# Substitutions in a minibinder against an FMN-binding protein

The target is an FMN-binding protein from Nitrospirota.

Target sequence: MKTLKSCILLLSIIFSSTAYAHDLVWPGEKLKALFPRAESFEQRNLYVSDEQRKNIEDASGGKLPDEDLQPSIYLAIVRSGPDAPFRKAAAIMFIDAYGKGGKIEMGIVVSGKGVLERVLIFENNEAGSVRQELFLKQFEGKKGSDSFKTGEDISYPALEEKSAQAIASGAKRGLLIINEMFKKK

Starting binder: VLTIREFYDRVLGRPPPPDISLRFHVPGSPPPRHVSSDSDFGSDDDYESEYYEVRDGGETWLVEVRRRR

The predicted pose of the binder on its target:
């Protein structure tokens, strides 16, 4: 097992030189961008049950993609001061949406009260800037009961409607998954 | 996105045991000893931890592999 630490060092080099088919992405910079105050992030190994899938699909009005049955969720662990206890303050999910320009790689932050706190875009090929603060900021404070629809509760000046709706639908889907996986009984 | 299976496959070279979780400690932050029971997403249970260093973009993250006792 002592060779395992050596393998960790070589793995970094191997990924740089052989960053191929597996799409292994170390999410550290993206996690810090989504929740800068966190001192650690805990990845949860979660599986969406058939009942949970039904609840999510009923709430979204659409089908949950198969890749979201094992959602990529991280818990942000914070401390409000050096003597304060650590707490799990938010859930983070990375989401793929598909706009006019193709895949949009995004991330969301959801509070323990089921409130969408942040949306960031990490990768896209959109002609308009889907990263505009004004567009992304309108998702902050939304809940799973909101419609997330362009022309209703989502404005999209200077954006393609397909791409704006794809981002909005992705954010709602991630919010509903997190709310279902962490709901209190 | 790095999954628990991908971490075990690529970093540890072995299959994941059941009831495993990962924590990624931001460089320069101490690992938490205890997470409060009043946390929004639950608190820590009794667990065993192993620590590994992982480089990401010139930074070294401490990765905690957590297994329930």

All structures and binding outcomes here are computed, not measured.

## V11N and R33S

The starting binder is our first template, the design a mutant is built on and compared with. Its helix residue V11 makes no lasting target contact, and loop residue R33 grazes target F86. What do V11N and R33S do?

Prediction: The mutant ranks about the same, so the template stays. The binder shifts, but both positions remain peripheral, which probably explains the tolerance.

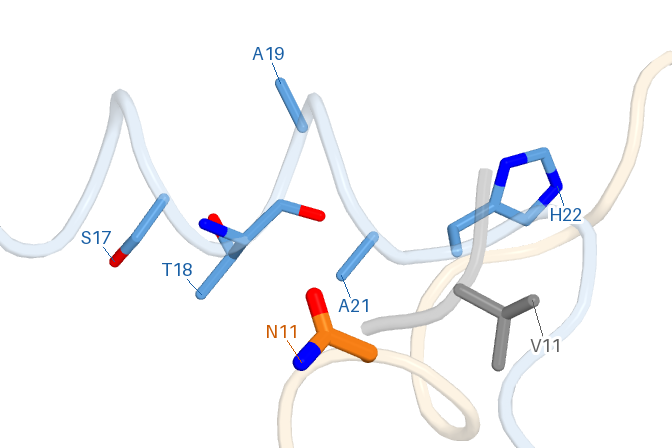
V11N near target S17, T18 and A19, with the old side chain overlaid in gray, the new one orange and target residues blue. Only one of the repeated predictions is pictured each time, with dashes for its possible hydrogen bonds; the text counts only contacts that most of the models share.

## L2Q, F7P and F41I

Binder loop residue F41 nestles among target L75, K88 to A91, S111, G112 and F182. Binder L2 touches target L24, while F7 has no stable contact. How do L2Q, F7P and F41I fare?

Prediction: Predicted affinity decreases sharply, and no reliable pose emerges. Lost hydrophobic packing or a proline disrupting the helix could be responsible.

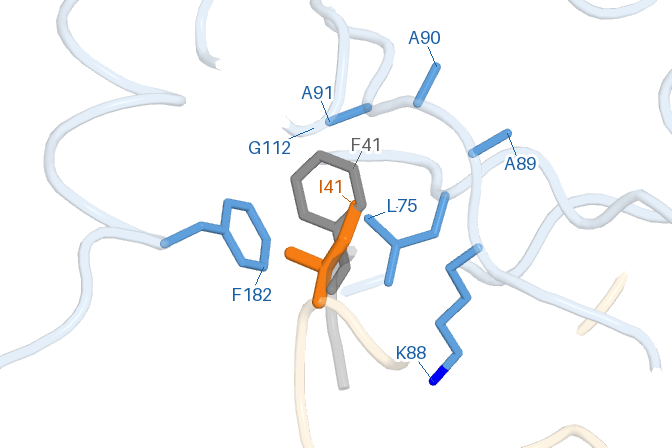
F41I with target L75, A90 and F182.

## F24E and W61L

On the binder's strands, F24 lies against target W26 and Y74, and W61 against target G28 and K32. What follows from F24E and W61L?

Prediction: The mutant ranks worse. Its placement is uncertain, but removing two aromatic rings plausibly costs nonpolar contact.

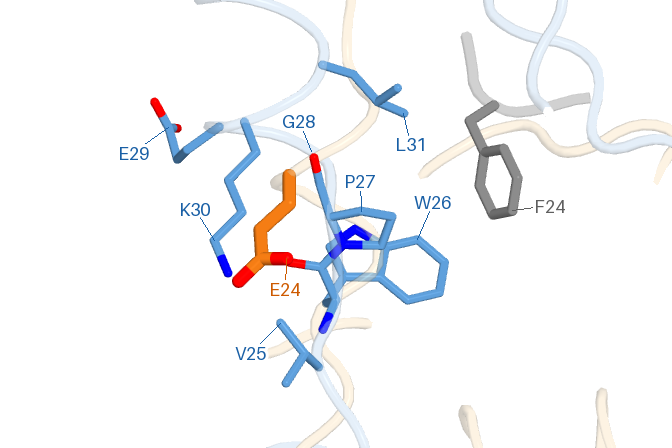
F24E laid onto the template's pose, near target V25, W26 and P27.

## F41V and Y52W

Binder F41 occupies its pocket, while strand residue Y52 makes no lasting contact. What happens with F41V and Y52W?

Prediction: Binding is less likely, by the model. Binder V41 loses the pocket and W52 only brushes target C7. Valine is probably too short to replace the ring.

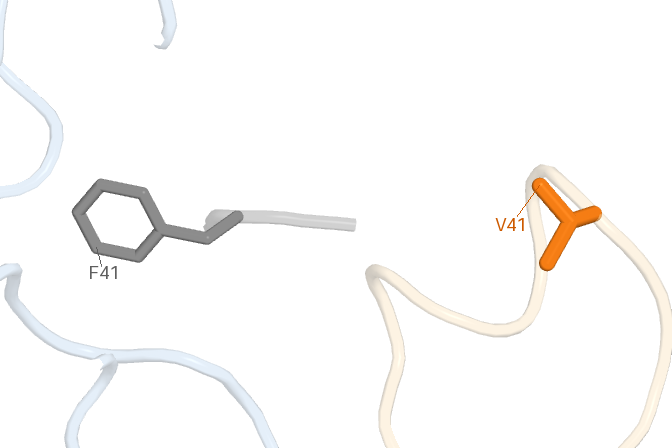
F41V, with the template overlaid and no target residue near enough to draw.

## F41V, R55K and E59K

Binder strand residue E59 forms a salt bridge with target K32 and sits near target E29; binder R55 has no steady partner. What if R55K and E59K accompany the pocket substitution F41V?

Prediction: The combination is predicted to be harmful. The bridge disappears and valine again leaves the pocket, making F41V a likely contributor.

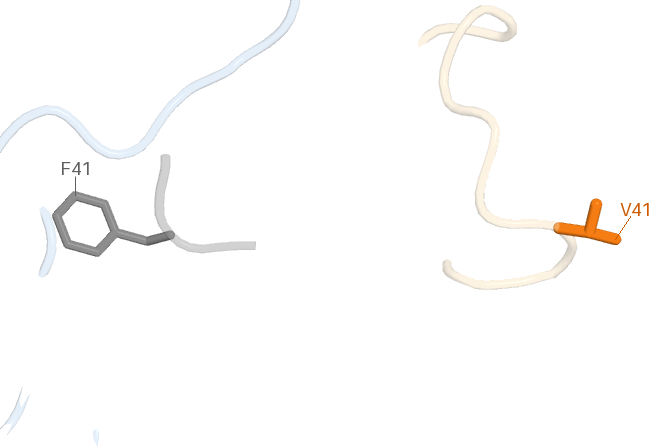
F41V, with the template superimposed and no target residue within drawing range.

## F24M, W61Q and R66Y

Binder F24 and W61 cover the patch around target W26 and G28, and binder strand residue R66 pairs with target E42. How do F24M, W61Q and R66Y compare?

Prediction: This mutant ranks far worse and cannot be placed with confidence. Losing both aromatic residues is again a possible cause.

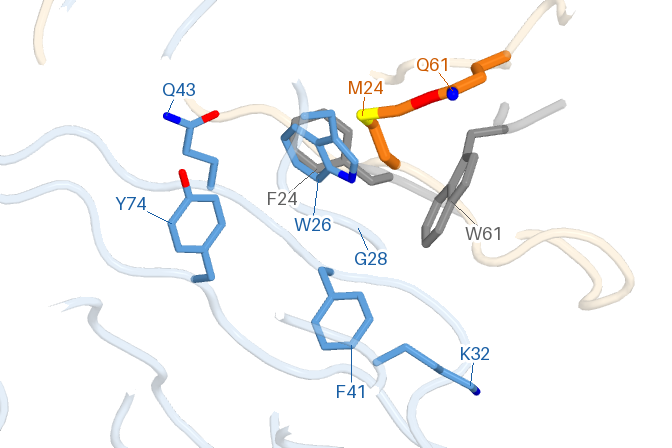
F24M and W61Q with target W26, G28, K32 and Y74.

## P17S and G58D

Neither P17 nor G58, both in binder loops, touches the target consistently. Do P17S and G58D matter?

Prediction: The mutant ranks better and becomes the template. Neither new residue makes a lasting contact, so the cause is unclear. The pose shifts, however, bringing binder R23 against target S40 and away from the like charge of target K88.

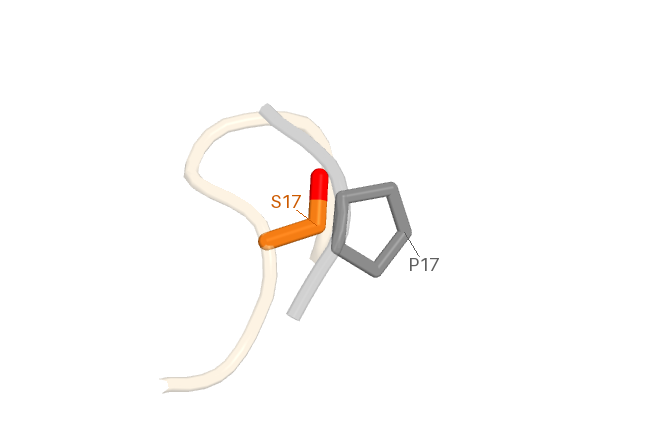
P17S, with the earlier binder overlaid and no target residue close enough to show.

## D9T and V63A

In this template, helix residue D9 hydrogen-bonds to target Y20, and strand residue V63 touches target W26. What is the effect of D9T and V63A?

Prediction: The pair is predicted to be harmless but is not kept. Both contacts vanish; new ones, such as binder I4 against target V25, may compensate.

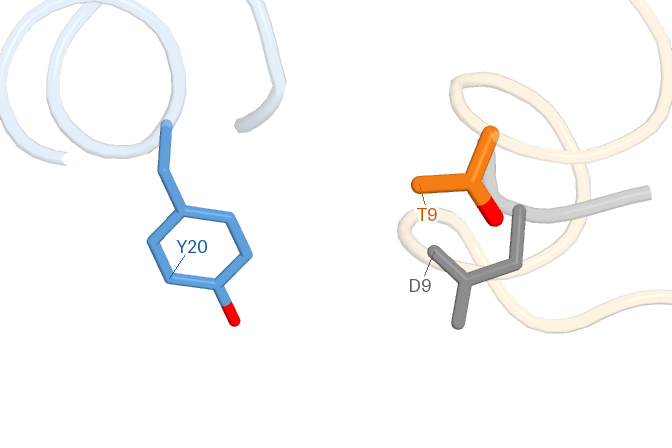
D9T beside target Y20.

## I20T, S21D and P31I

On the binder's first strand, S21 hydrogen-bonds to the backbone of target Q43. Binder I20 and P31 lack stable contacts. What comes of I20T, S21D and P31I?

Prediction: Predicted affinity increases, and all three substitutions enter the template. Binder D21 forms a salt bridge with target R44 and a hydrogen bond to the target's N45 backbone. Binder T20 and I31 only skim the surface, so the charge pair is the likeliest reason, though it is not tested alone.

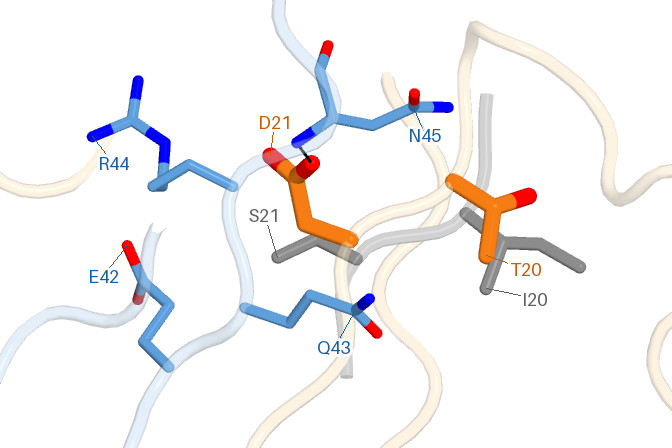
S21D and I20T alongside target E42 to N45.

## V35E, F41V and W61M

Binder loop residue V35 rests on target I77 and F86 to K88. Binder F41 fills its pocket, and W61 spans target W26, G28 and K32. Where do V35E, F41V and W61M lead?

Prediction: By the model, this mutant is far less likely to bind. Binder E35 disengages, V41 merely grazes target K88, and M61 keeps only target W26. The packing losses probably add up.

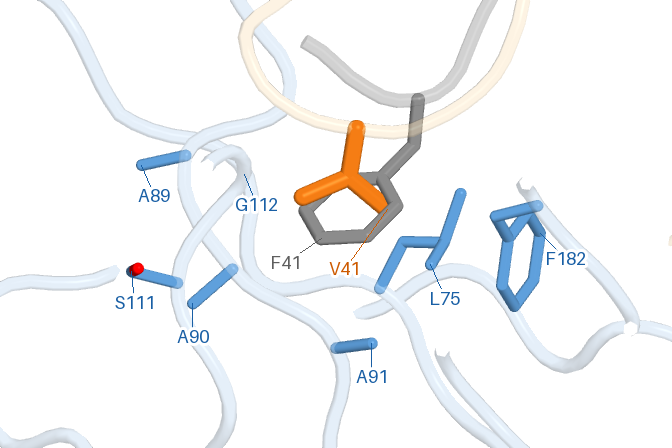
F41V with target L75, A90, G112 and F182.

## D19P and V54E

Binder strand residue V54 leans on target W26, while binder loop residue D19 has no regular partner. How do D19P and V54E perform?

Prediction: The mutant ranks worse. Binder E54 still meets target W26, but a carboxylate may suit that ring poorly. Proline could also strain the loop.

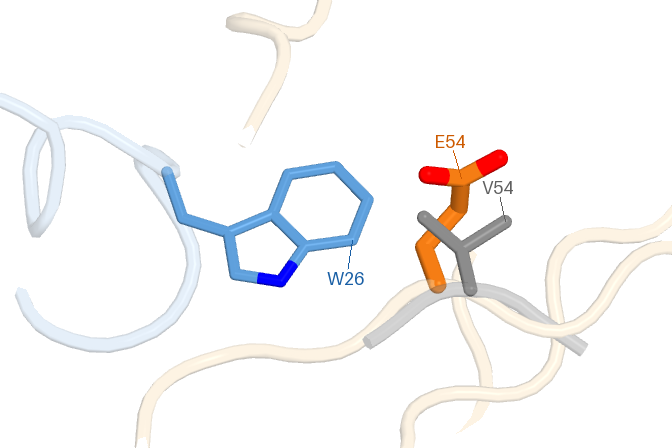
V54E beside target W26.

## F41S and R66E

Binder F41 sits in the pocket, and R66 bridges to target E42. What do F41S and R66E bring?

Prediction: A large decrease in predicted affinity follows. Neither new residue holds a contact. Serine is presumably too small and polar for the pocket, and glutamate may be repelled by target E42.

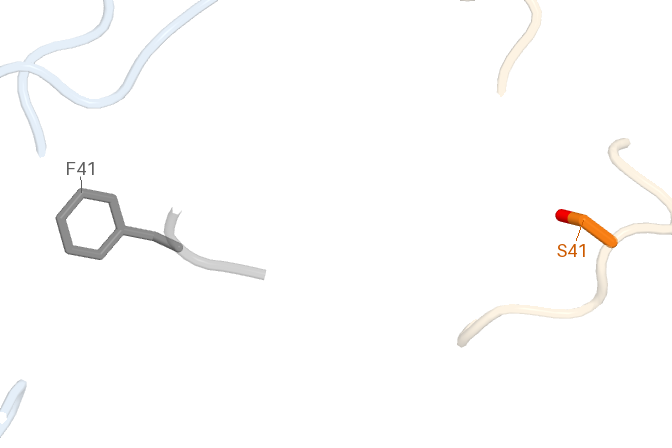
F41S, with the template overlaid and no target residue close enough to appear.

## L22Q and W61M

Binder L22 touches target Q43 and pairs with its backbone, while binder W61 covers target W26, G28 and K32. What about L22Q and W61M?

Prediction: Together they are predicted to be harmful. Binder Q22 keeps the pairing and hydrogen-bonds to target N45, but binder S17 and D21 lose their bonds to that residue. Methionine reaches only target W26. Either loss could matter.

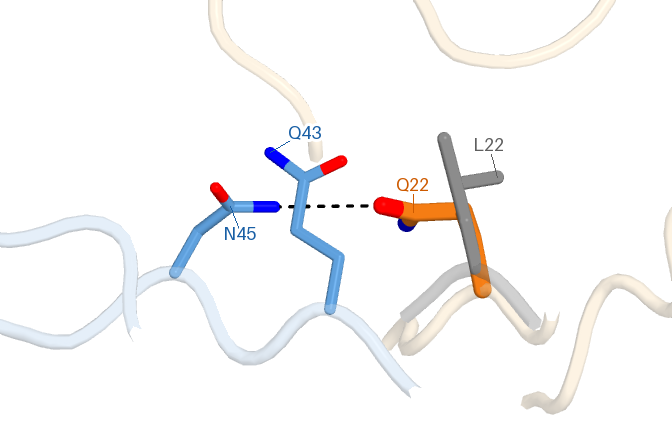
L22Q with target Q43 and N45.

## P18E and F41M

Binder loop residue P18 brushes target N45, and binder F41 is seated in the pocket. How does a mutant with P18E and F41M rank?

Prediction: It ranks worse. Binder E18 stays marginal, M41 makes no lasting contact, and neighbouring D40 loses its hold too. A flexible hydrophobic chain seems a poor substitute for the flat ring.

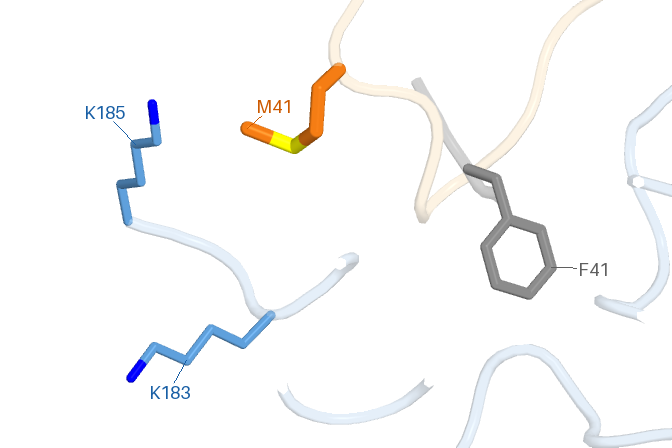
F41M with the template overlaid, near target K183 and K185.

## Y8E and F41I

Binder helix residue Y8 lies on target V25 and W26. What happens when Y8E joins F41I at the pocket?

Prediction: The pair is predicted to be very harmful. Binder E8 loses those contacts, and I41 retains only target L75, A90, G112 and F182. Reduced packing at both sites probably contributes.

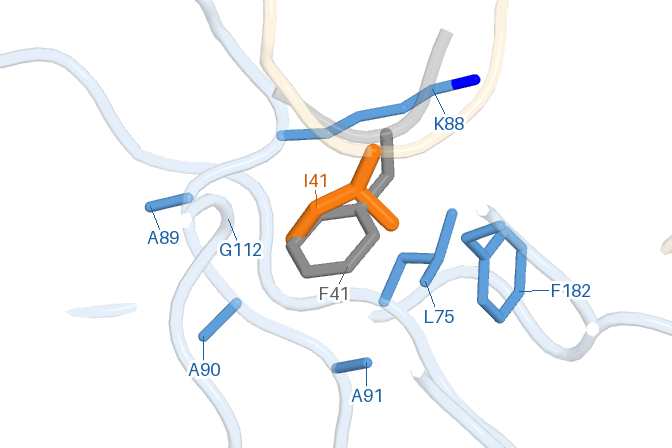
F41I among target L75, A90, G112 and F182.

## F41Y, G42D and W61F

Next to the pocket-filling F41, binder G42 grazes target K88. Binder W61 contacts target W26, G28 and K32. What results from F41Y, G42D and W61F?

Prediction: Modelled affinity decreases. Yet binder Y41 hydrogen-bonds to the pocket's backbone, and D42 bridges to target R44 and K88. These gains may be outweighed by burying a hydroxyl, by repulsion from target E42, or by binder F61 reaching only target W26.

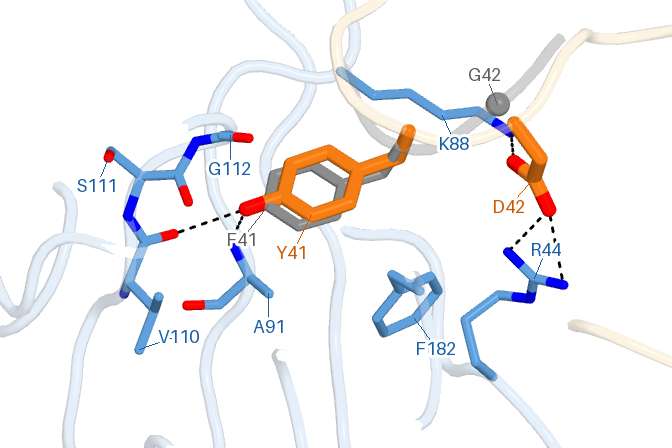
F41Y and G42D with target R44, K88, A91 and V110 to G112.

## L62T and R66L

On the binder's third strand, L62 has no steady target contact, and R66 pairs with target E42. What do L62T and R66L change?

Prediction: The mutant is more likely to bind, by the model, and becomes the template. Binder L66 hardly reaches target E42, but binder R68 takes over the bridge. Binder Y8 and P18 also engage target N45 and Y47, respectively, so the benefit may come from the shifted pose.

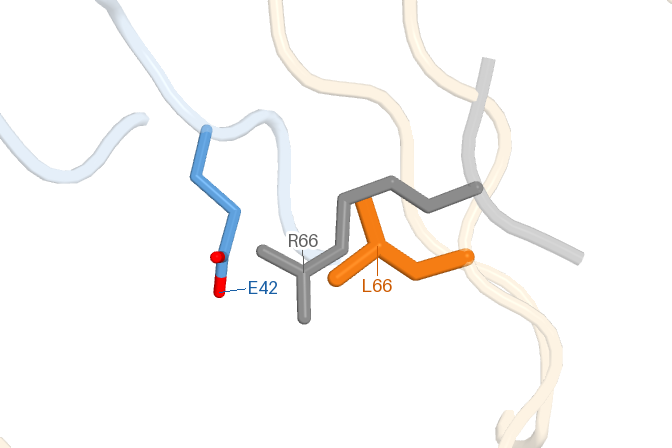
R66L beside target E42.

## L22I, R23K and V54F

Binder L22 pairs with the backbone of target Q43, R23 bridges to target E42, and V54 touches target W26. How do L22I, R23K and V54F turn out?

Prediction: The mutant ranks far worse, so the template stands. Backbone pairing and contact with target W26 persist, but binder K23 forms no salt bridge. That loss, or the bulk of binder F54 displacing the pose, may be responsible.

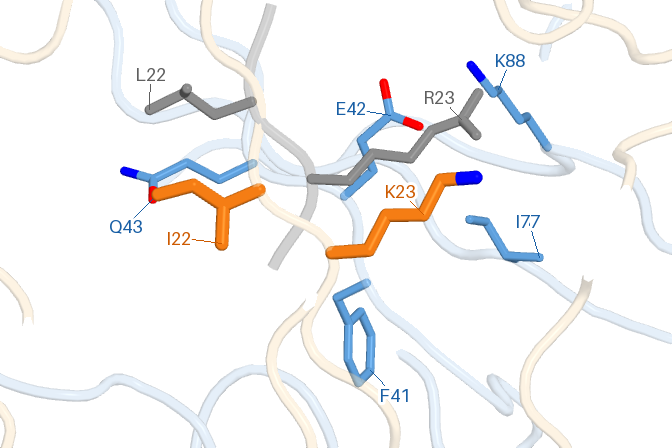
R23K and L22I with target E42, Q43, I77 and K88.

## The final design and what the target wants

The best design carries P17S, I20T, S21D, P31I, G58D, L62T and R66L. It ranks far better than the start, and its interface is predicted with confidence.

Final binder: VLTIREFYDRVLGRPPSPDTDLRFHVPGSPIPRHVSSDSDFGSDDDYESEYYEVRDGDETWTVEVLRRR

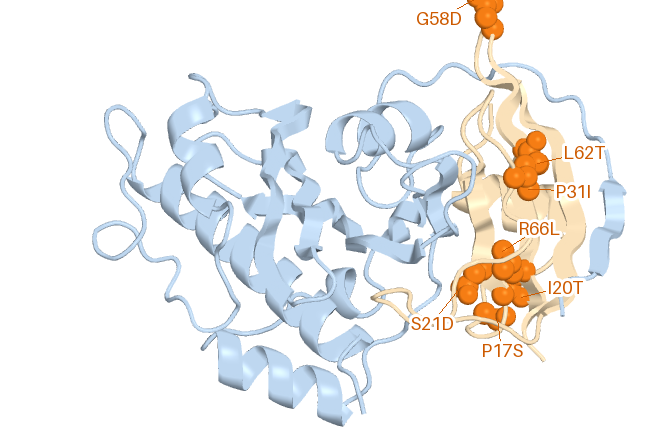
The final complex, with the target pale blue, the binder pale orange and substituted side chains as orange spheres.

The predictions favor phenylalanine at binder position 41, filling the pocket around target L75, A90 and F182. Every mutant replacing it ranks worse, although each carries other substitutions. Around target W26, they favor the binder's aromatic F24 and W61 and its small, nonpolar V54.

Binder L22, F24 and V26 pair their backbones with target Q43, F41 and E39. Along this strand, the favored charges are complementary: binder D21 for target R44, and binder R23 for target E42. Binder positions 9, 11, 33, 63 and 66 appear more forgiving.

The predictions argue against shrinking the binder's aromatic anchors or placing glutamate at packing positions 8, 24, 35 and 54. Extra hydrogen bonds and salt bridges do not necessarily make up for lost packing.